A phenylalanine on a β-strand of Immunity protein 50, from Enterobacterales, marked the spot where both helices of a 72-residue minibinder met their target. Every structure and outcome described here was a computed prediction, and none was measured at the bench.

Target sequence: MKPWTDYLVNSKYIDSIYHKDKPSLHNVDIHEVIFHRDGPKISIRMNLNEFPVSPPPKWVEQKFNTVQIILTFVDIYDVSMSGWVDTNYIANLTIEKSNEKVCLNVRSANLNLGIKASFIDIESITAYMRK

Starting binder: MTRRERRILRFFRDYRREGFEKQVAAREAGLPDYVDPETGQERYNVRGDMTEAEFLEYLREQAAVILRQLAQ

That phenylalanine, target F119, lay against binder I8 and F12 from helix 1 and I66, Q69 and L70 from helix 2. The binder's second strand ran beside target T126 to M129, and the loop after it reached target Y13, I17 and W59. A script chose replacements in the binder, and each design was built on and compared with the parent, the best design up to that point.

## Design 1: R4→V/F12→A

R4→V/F12→A, both in helix 1, was far inferior to the starting binder by the score. R4 had formed a salt bridge with target D75 and hydrogen bonds with target Y77 and S118, while F12 lay against target V9, V74 and F119. The shorter side chains probably surrendered both polar and hydrophobic contacts, but the design could not be placed reliably, and neither replacement could be singled out.

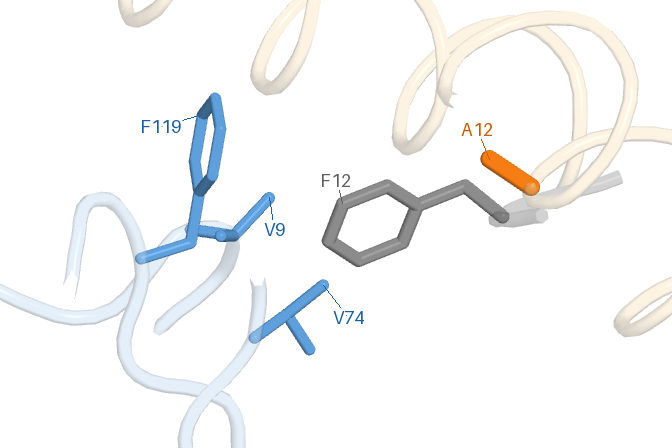
F12→A laid onto the parent's pose, with the old side chain in gray, the new one in orange and target V9, V74 and F119 in blue. Only one of the repeated predictions is pictured each time, with dashes for its possible hydrogen bonds; only those that persist from model to model count as bonds in the text.

## Design 2: Y15→N

Further along helix 1, Y15→N was predicted to impair binding. The tyrosine had rested against target D121 and E123 and hydrogen-bonded to the former. Asparagine can also form hydrogen bonds, but it presumably lacked the reach and surface of the ring. The modelled complex was too uncertain to confirm this.

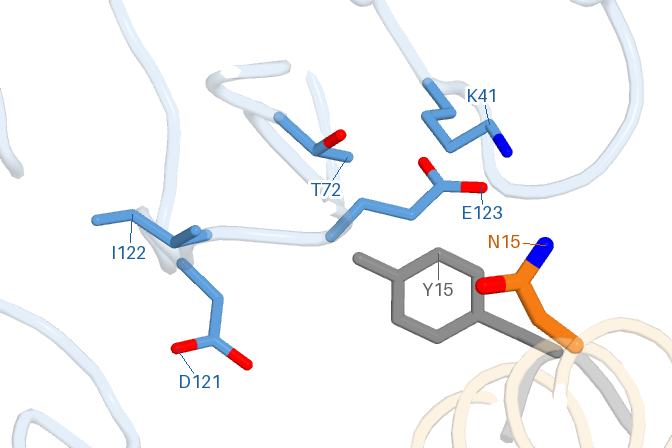
Y15→N beside target K41, T72, D121, I122 and E123.

## Design 3: R43→W

R43→W, in strand 2, left the score essentially unchanged. Arginine had hydrogen-bonded to target Q68 and touched target T126 and Y128, though close to the like charge of target R45. Tryptophan kept only the T126 contact, and binder Q41 lost its bond to the backbone of target M129. Relief from repulsion may have offset those losses, and the parent was retained.

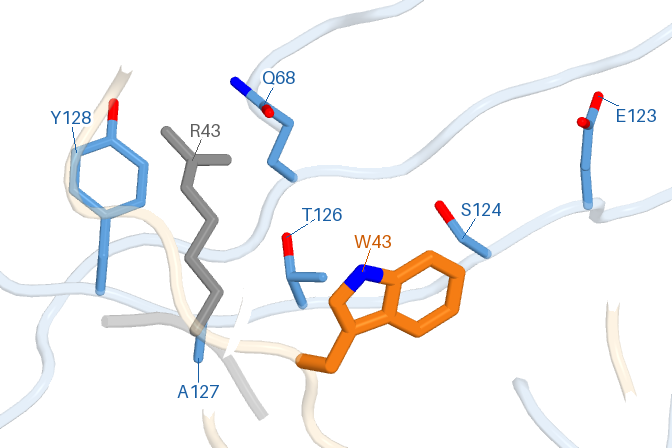
R43→W with target Q68, T126 and Y128 among the surrounding residues.

## Design 4: I8→F/I66→E

With one replacement in each helix, I8→F/I66→E was predicted to impair binding severely. Both isoleucines had leaned on target F119, with I8 also meeting target D75 and I66 target V9. No dependable arrangement emerged. Crowding by the larger ring or burial of a carboxylate in a hydrophobic patch could have been responsible.

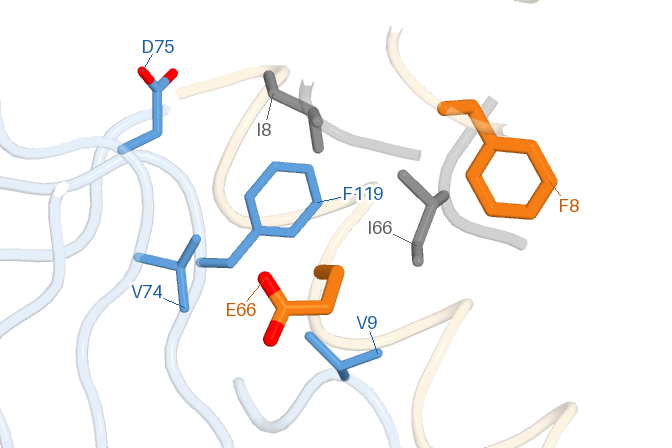
I8→F/I66→E laid onto the parent's pose, near target V9, V74, D75 and F119.

## Design 5: E42→Q

The strand 2 replacement E42→Q scored about level with the parent and was not kept. Glutamate and glutamine alike only grazed target F64, A127 and Y128, so the charge apparently mattered little here.

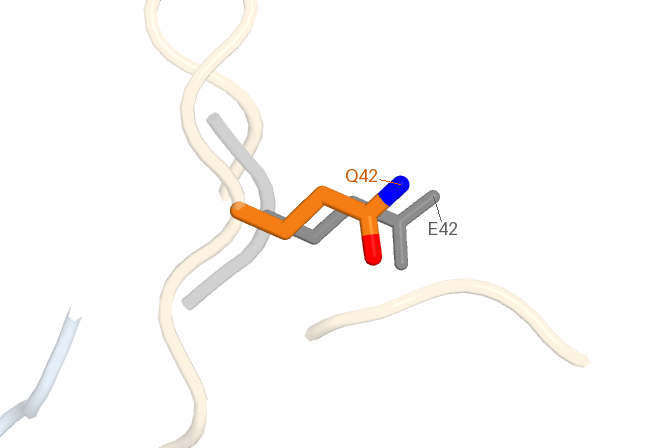
E42→Q, with no target residue near enough to be drawn.

## Design 6: R7→W/R16→A/R43→L

R7→W/R16→A/R43→L removed three arginines and was inferior by the score. In helix 1, R7 had paired with target D75 and bonded to the backbone of target G39, while R16 had paired with target D121. R43 had supplied the strand's bond to target Q68. Losing salt bridges to this acidic surface was a plausible cause, but the binder's placement was uncertain and the three effects were inseparable.

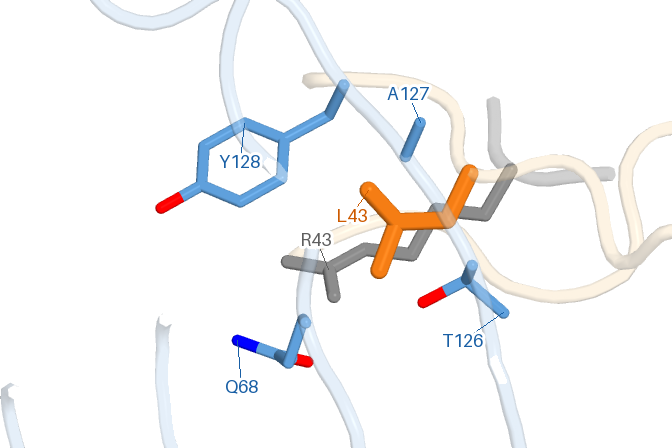
R43→L beside target Q68, T126, A127 and Y128.

## Design 7: Q41→F/Q62→K

Combining strand 2 and helix 2 replacements in Q41→F/Q62→K greatly impaired predicted binding. Q41 had touched target Y128 and bonded to the backbone of target M129, and Q62 had sat against target N10. A phenyl ring cannot make that bond, and lysine added a charge, but without a trustworthy structure the cause remained open.

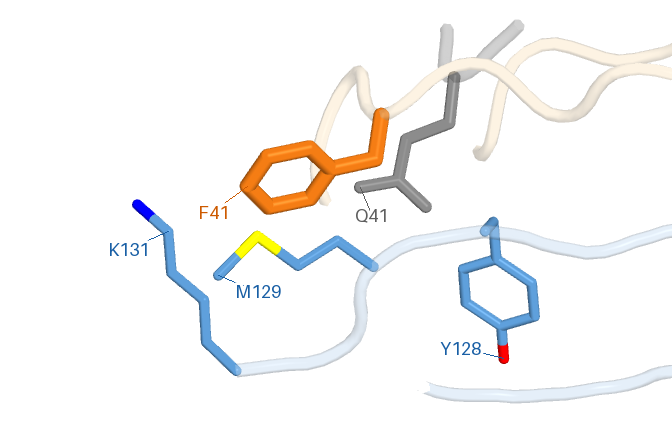
Q41→F near target Y128, M129 and K131.

## Design 8: R47→Y

In the loop after strand 2, R47→Y made no appreciable difference to the score. Arginine had lain against target Y13, which the new tyrosine only brushed. Binder V46 gained contact with that same residue, while binder Y15 lost its packing against target D121. These changes seemed to cancel, and the starting binder remained the parent.

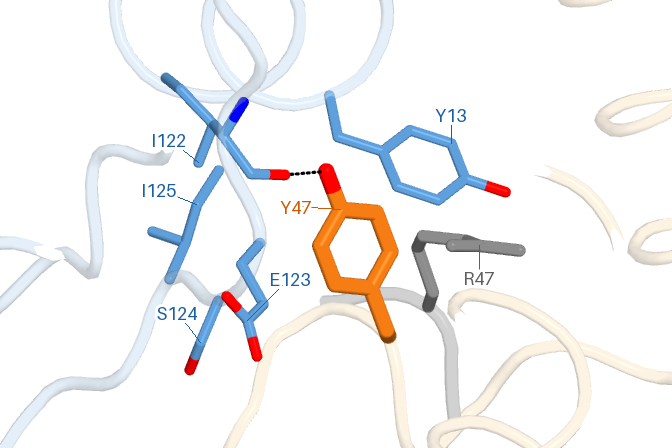
R47→Y beside target Y13 and I122 to I125.

## Design 9: R47→F

At the same position, R47→F was far superior by the score and became the parent. Phenylalanine kept the contact with target Y13 and added target E123 and S124. Elsewhere, binder V46 reached target Y13, F12 reached target D121 and R16 bonded to the backbone of target I122, although binder Y15 and Q41 lost some packing. Since tyrosine had brought no gain, aromaticity alone was not the explanation. Its hydroxyl may have kept the ring from settling as closely.

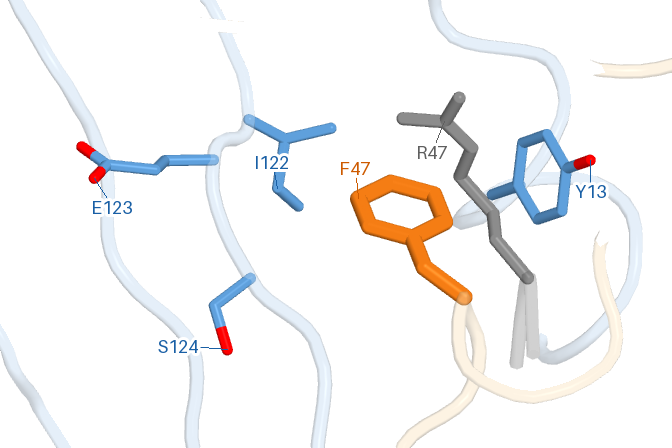
R47→F among target Y13, I122, E123 and S124.

## Design 10: R16→I/N45→Y/Y58→H

Spanning both helices and strand 2, R16→I/N45→Y/Y58→H scored far below the new parent. R16 had engaged target D121 and the backbone of target I122 and E123, N45 had touched target T126, and Y58 had covered target N10 and Y13. Isoleucine could make none of the arginine's polar bonds, but the complex was poorly defined and any of the three might have contributed.

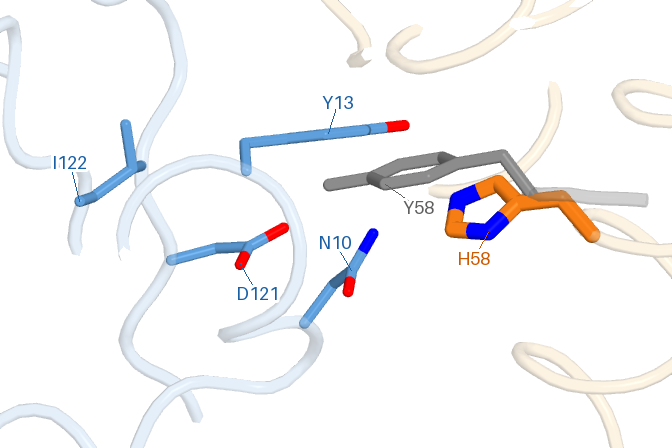
Y58→H with target N10, Y13, D121 and I122.

## Design 11: R43→P

R43→P was predicted to impair binding sharply. Proline gave up the contacts with target Q68 and Y128 and merely skimmed target I125 and T126. The binder shifted, its Y44 leaving target F64 for target S16 and I17. Because tryptophan had been tolerated here, the likely trouble was proline's constrained backbone and missing amide hydrogen, which suit a strand poorly.

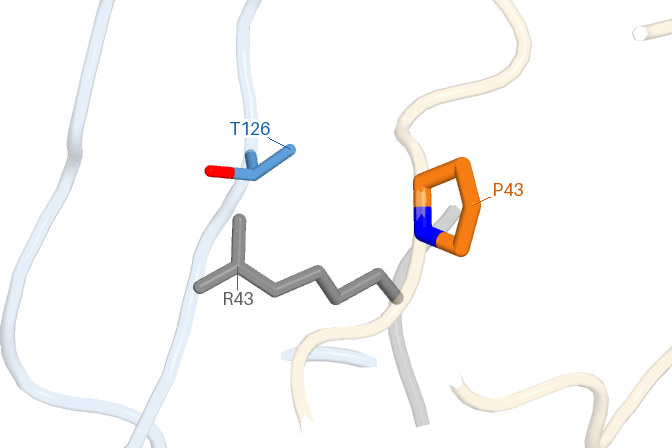
R43→P near target T126, with the parent laid onto the new pose.

## Design 12: E42→N/Q69→W

E42→N/Q69→W was much inferior by the score. Position 42 stayed at the margin of the interface. Near the end of helix 2, Q69 had bonded to the backbone of target E100 and S118, whereas tryptophan offered only packing against target Y7, V9, K97 and F119. Binder F12 also lost target V9 and V74, and V46 lost target W59. The bulky ring may have disturbed the wider fit, though it was not tested alone.

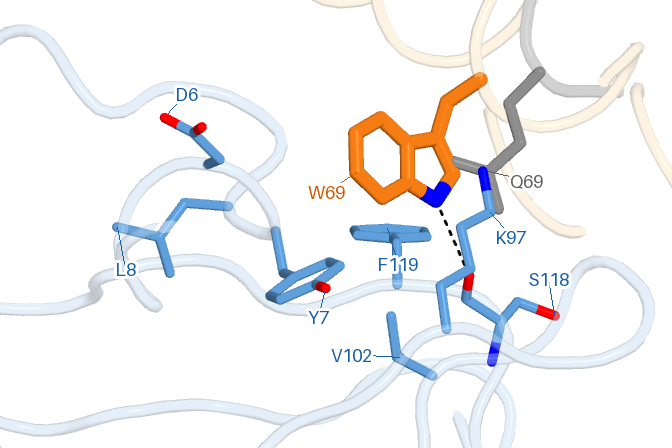
Q69→W amid target residues including Y7, K97, S118 and F119.

## Design 13: F12→V/R16→Q/Q69→E

The helical replacements F12→V/R16→Q/Q69→E together impaired predicted binding by a wide margin. Neither V12 nor Q16 held a lasting contact, leaving the patch around target V74 and D121 without two of its partners. E69 still touched target F119 but lost the glutamine's backbone bonds. Binder V46 and F47 also came away from target Y13, suggesting that the disruption spread to the loop.

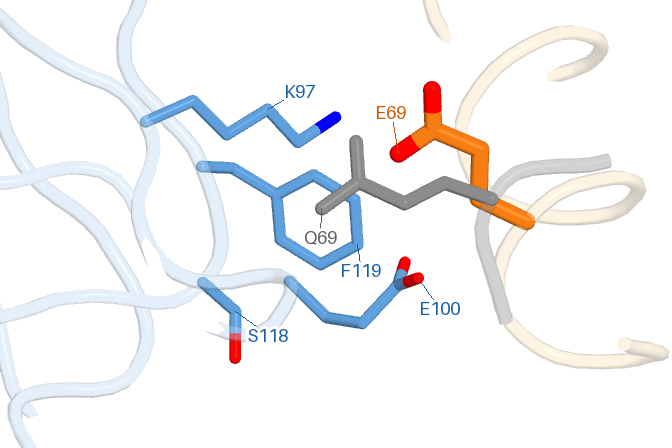
Q69→E beside target K97, E100, S118 and F119.

## Design 14: Y44→E

Y44→E, in strand 2, was roughly neutral by the score and was not carried forward. Like tyrosine, glutamate lay against target W59 and F64 and made a main-chain hydrogen bond with target A127. It added packing and a salt bridge with target K58, which perhaps compensated for the missing ring.

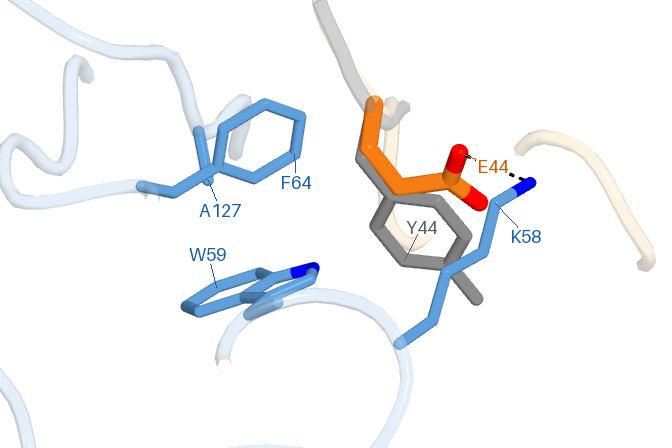
Y44→E with target K58, W59, F64 and A127.

## Design 15: R16→Q

On its own, R16→Q was far inferior to the parent by the score. Glutamine scarcely reached target D121, losing the salt bridge and the bonds to the adjacent target backbone. Binder V46 also lost its packing and main-chain bond with target I125. A firm polar contact from position 16 therefore seemed to help seat other parts of the binder.

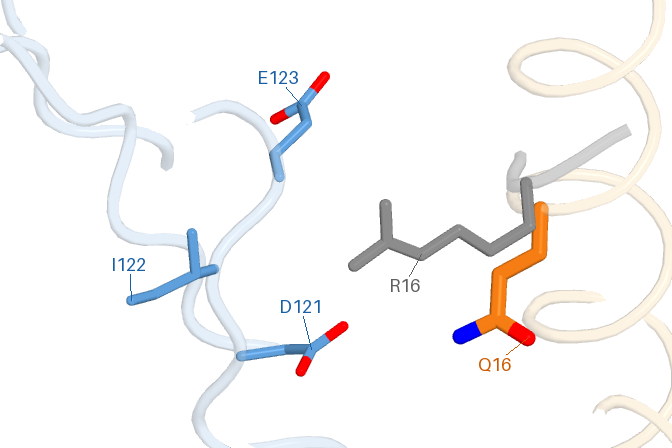
R16→Q near target D121, I122 and E123.

## Design 16: E61→L

In helix 2, E61→L was predicted to impair binding. Glutamate had hydrogen-bonded to target N10 and formed a salt bridge with target K12. Leucine found no stable partner, and binder Q62 lost its bond to target D121. This polar edge apparently offered little to a hydrophobic side chain.

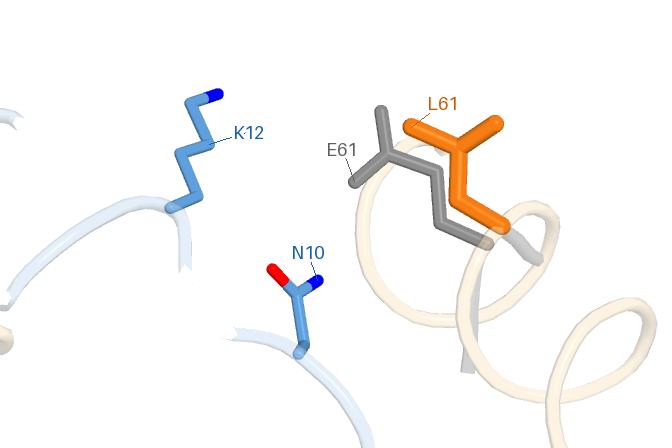
E61→L beside target N10 and K12.

## Design 17: N45→E

N45→E, in strand 2, was predicted to improve binding and joined F47 in the parent. Asparagine had simply touched target T126. Glutamate kept that contact, lay against target S124, and hydrogen-bonded to it and to the backbone of target I125, probably helped by its extra length. Binder Q41 regained target Y128, and F47 reached target I122.

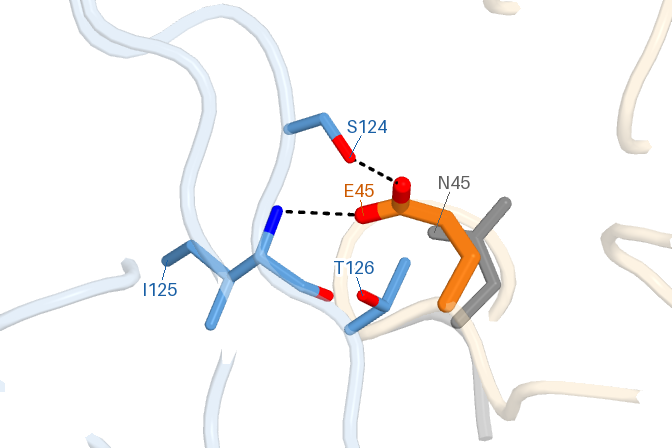
N45→E alongside target S124, I125 and T126.

## Design 18: R16→H/Q41→E

R16→H/Q41→E was superior by the score, and both replacements were carried forward. Histidine made a hydrogen bond to target D121 in place of the arginine's salt bridge and backbone bond, while E41 rested on target Y128 as glutamine had. These contacts did not explain the gain or assign it to either replacement. Histidine did, however, preserve a link to target D121 that Q16 had failed to hold.

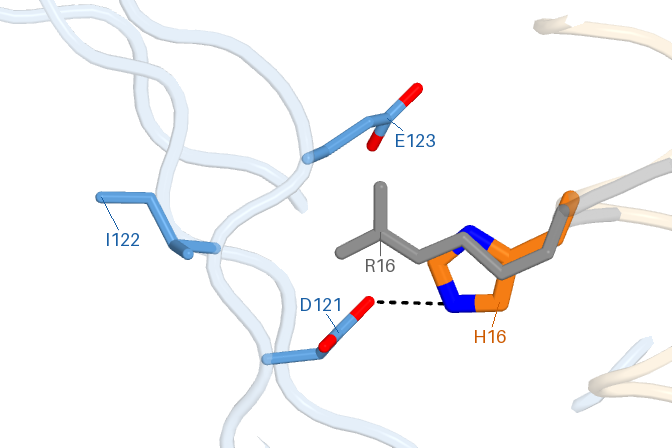
R16→H near target D121, I122 and E123.

## Design 19: F11→V/G19→R/Q62→N

Across the two helices, F11→V/G19→R/Q62→N improved predicted binding and was kept. Valine retained target D38 and G39 but released target K41 and V74. R19 bonded to the backbone of target E123, where glycine had made no lasting contact. N62 stayed against target V9 and hydrogen-bonded to target N10 instead of D121. Binder R10 gained a salt bridge with target D38, Y15 met target T72, and E41 bonded to the backbone of target K131. The added contacts may have outweighed the lost ones, but no single replacement could be credited.

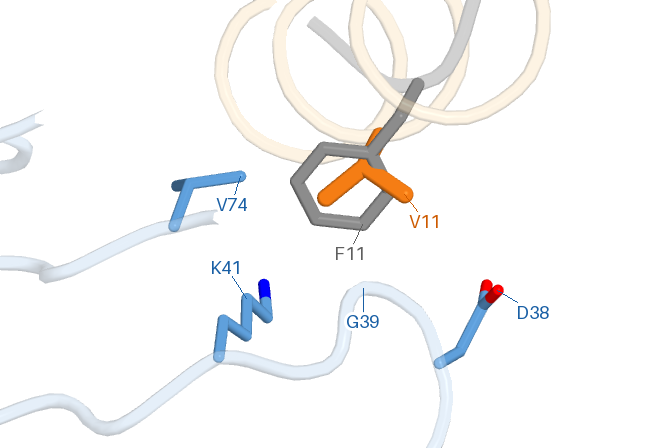
F11→V beside target D38, G39, K41 and V74.

## What the predictions favored

Design 19 was the best overall and far superior to the start by the score, carrying F11→V/R16→H/G19→R/Q41→E/N45→E/R47→F/Q62→N.

Final binder: MTRRERRILRVFRDYHRERFEKQVAAREAGLPDYVDPETGEERYEVFGDMTEAEFLEYLRENAAVILRQLAQ

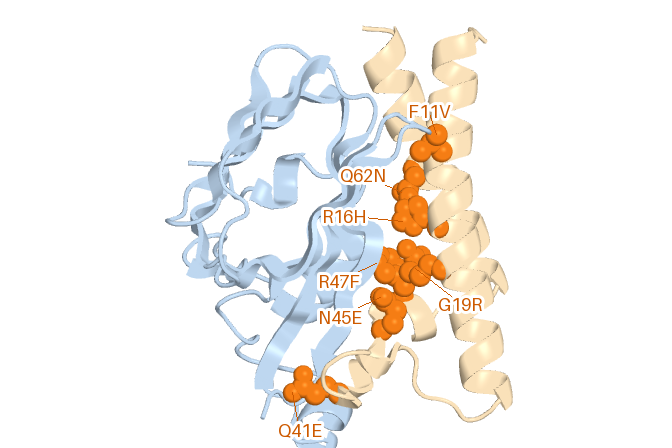
The whole final complex, with the target in pale blue, the binder in pale orange and side chains that differ from the start as orange spheres.

The predictions favored hydrophobic cover over target V9, V74 and F119, supplied by binder I8, F12, I66 and L70, and a second cluster where binder V46 and F47 met target Y13 and I125. Phenylalanine at 47 gave the largest single gain, which tyrosine did not reproduce.

Around these patches, they favored polar side chains able to reach specific partners. Binder R4 and R7 paired with target D75, binder Y15 and H16 bonded to target D121, and binder E61 engaged target N10 and K12. Position 16 accepted arginine or, alongside E41, histidine. Binder positions 44 and 46 made main-chain bonds with target A127 and I125, reinforced by glutamate at 45, while positions 42 to 44 allowed some freedom of side chain.

The clearest things to avoid in the binder were proline at 43, asparagine at 15, glutamine at 16 and leucine at 61. Less certainly, because those replacements came in combinations, the predictions also argued against shrinking F12, placing a charge at 66 or crowding target F119 with larger rings at 8 or 69.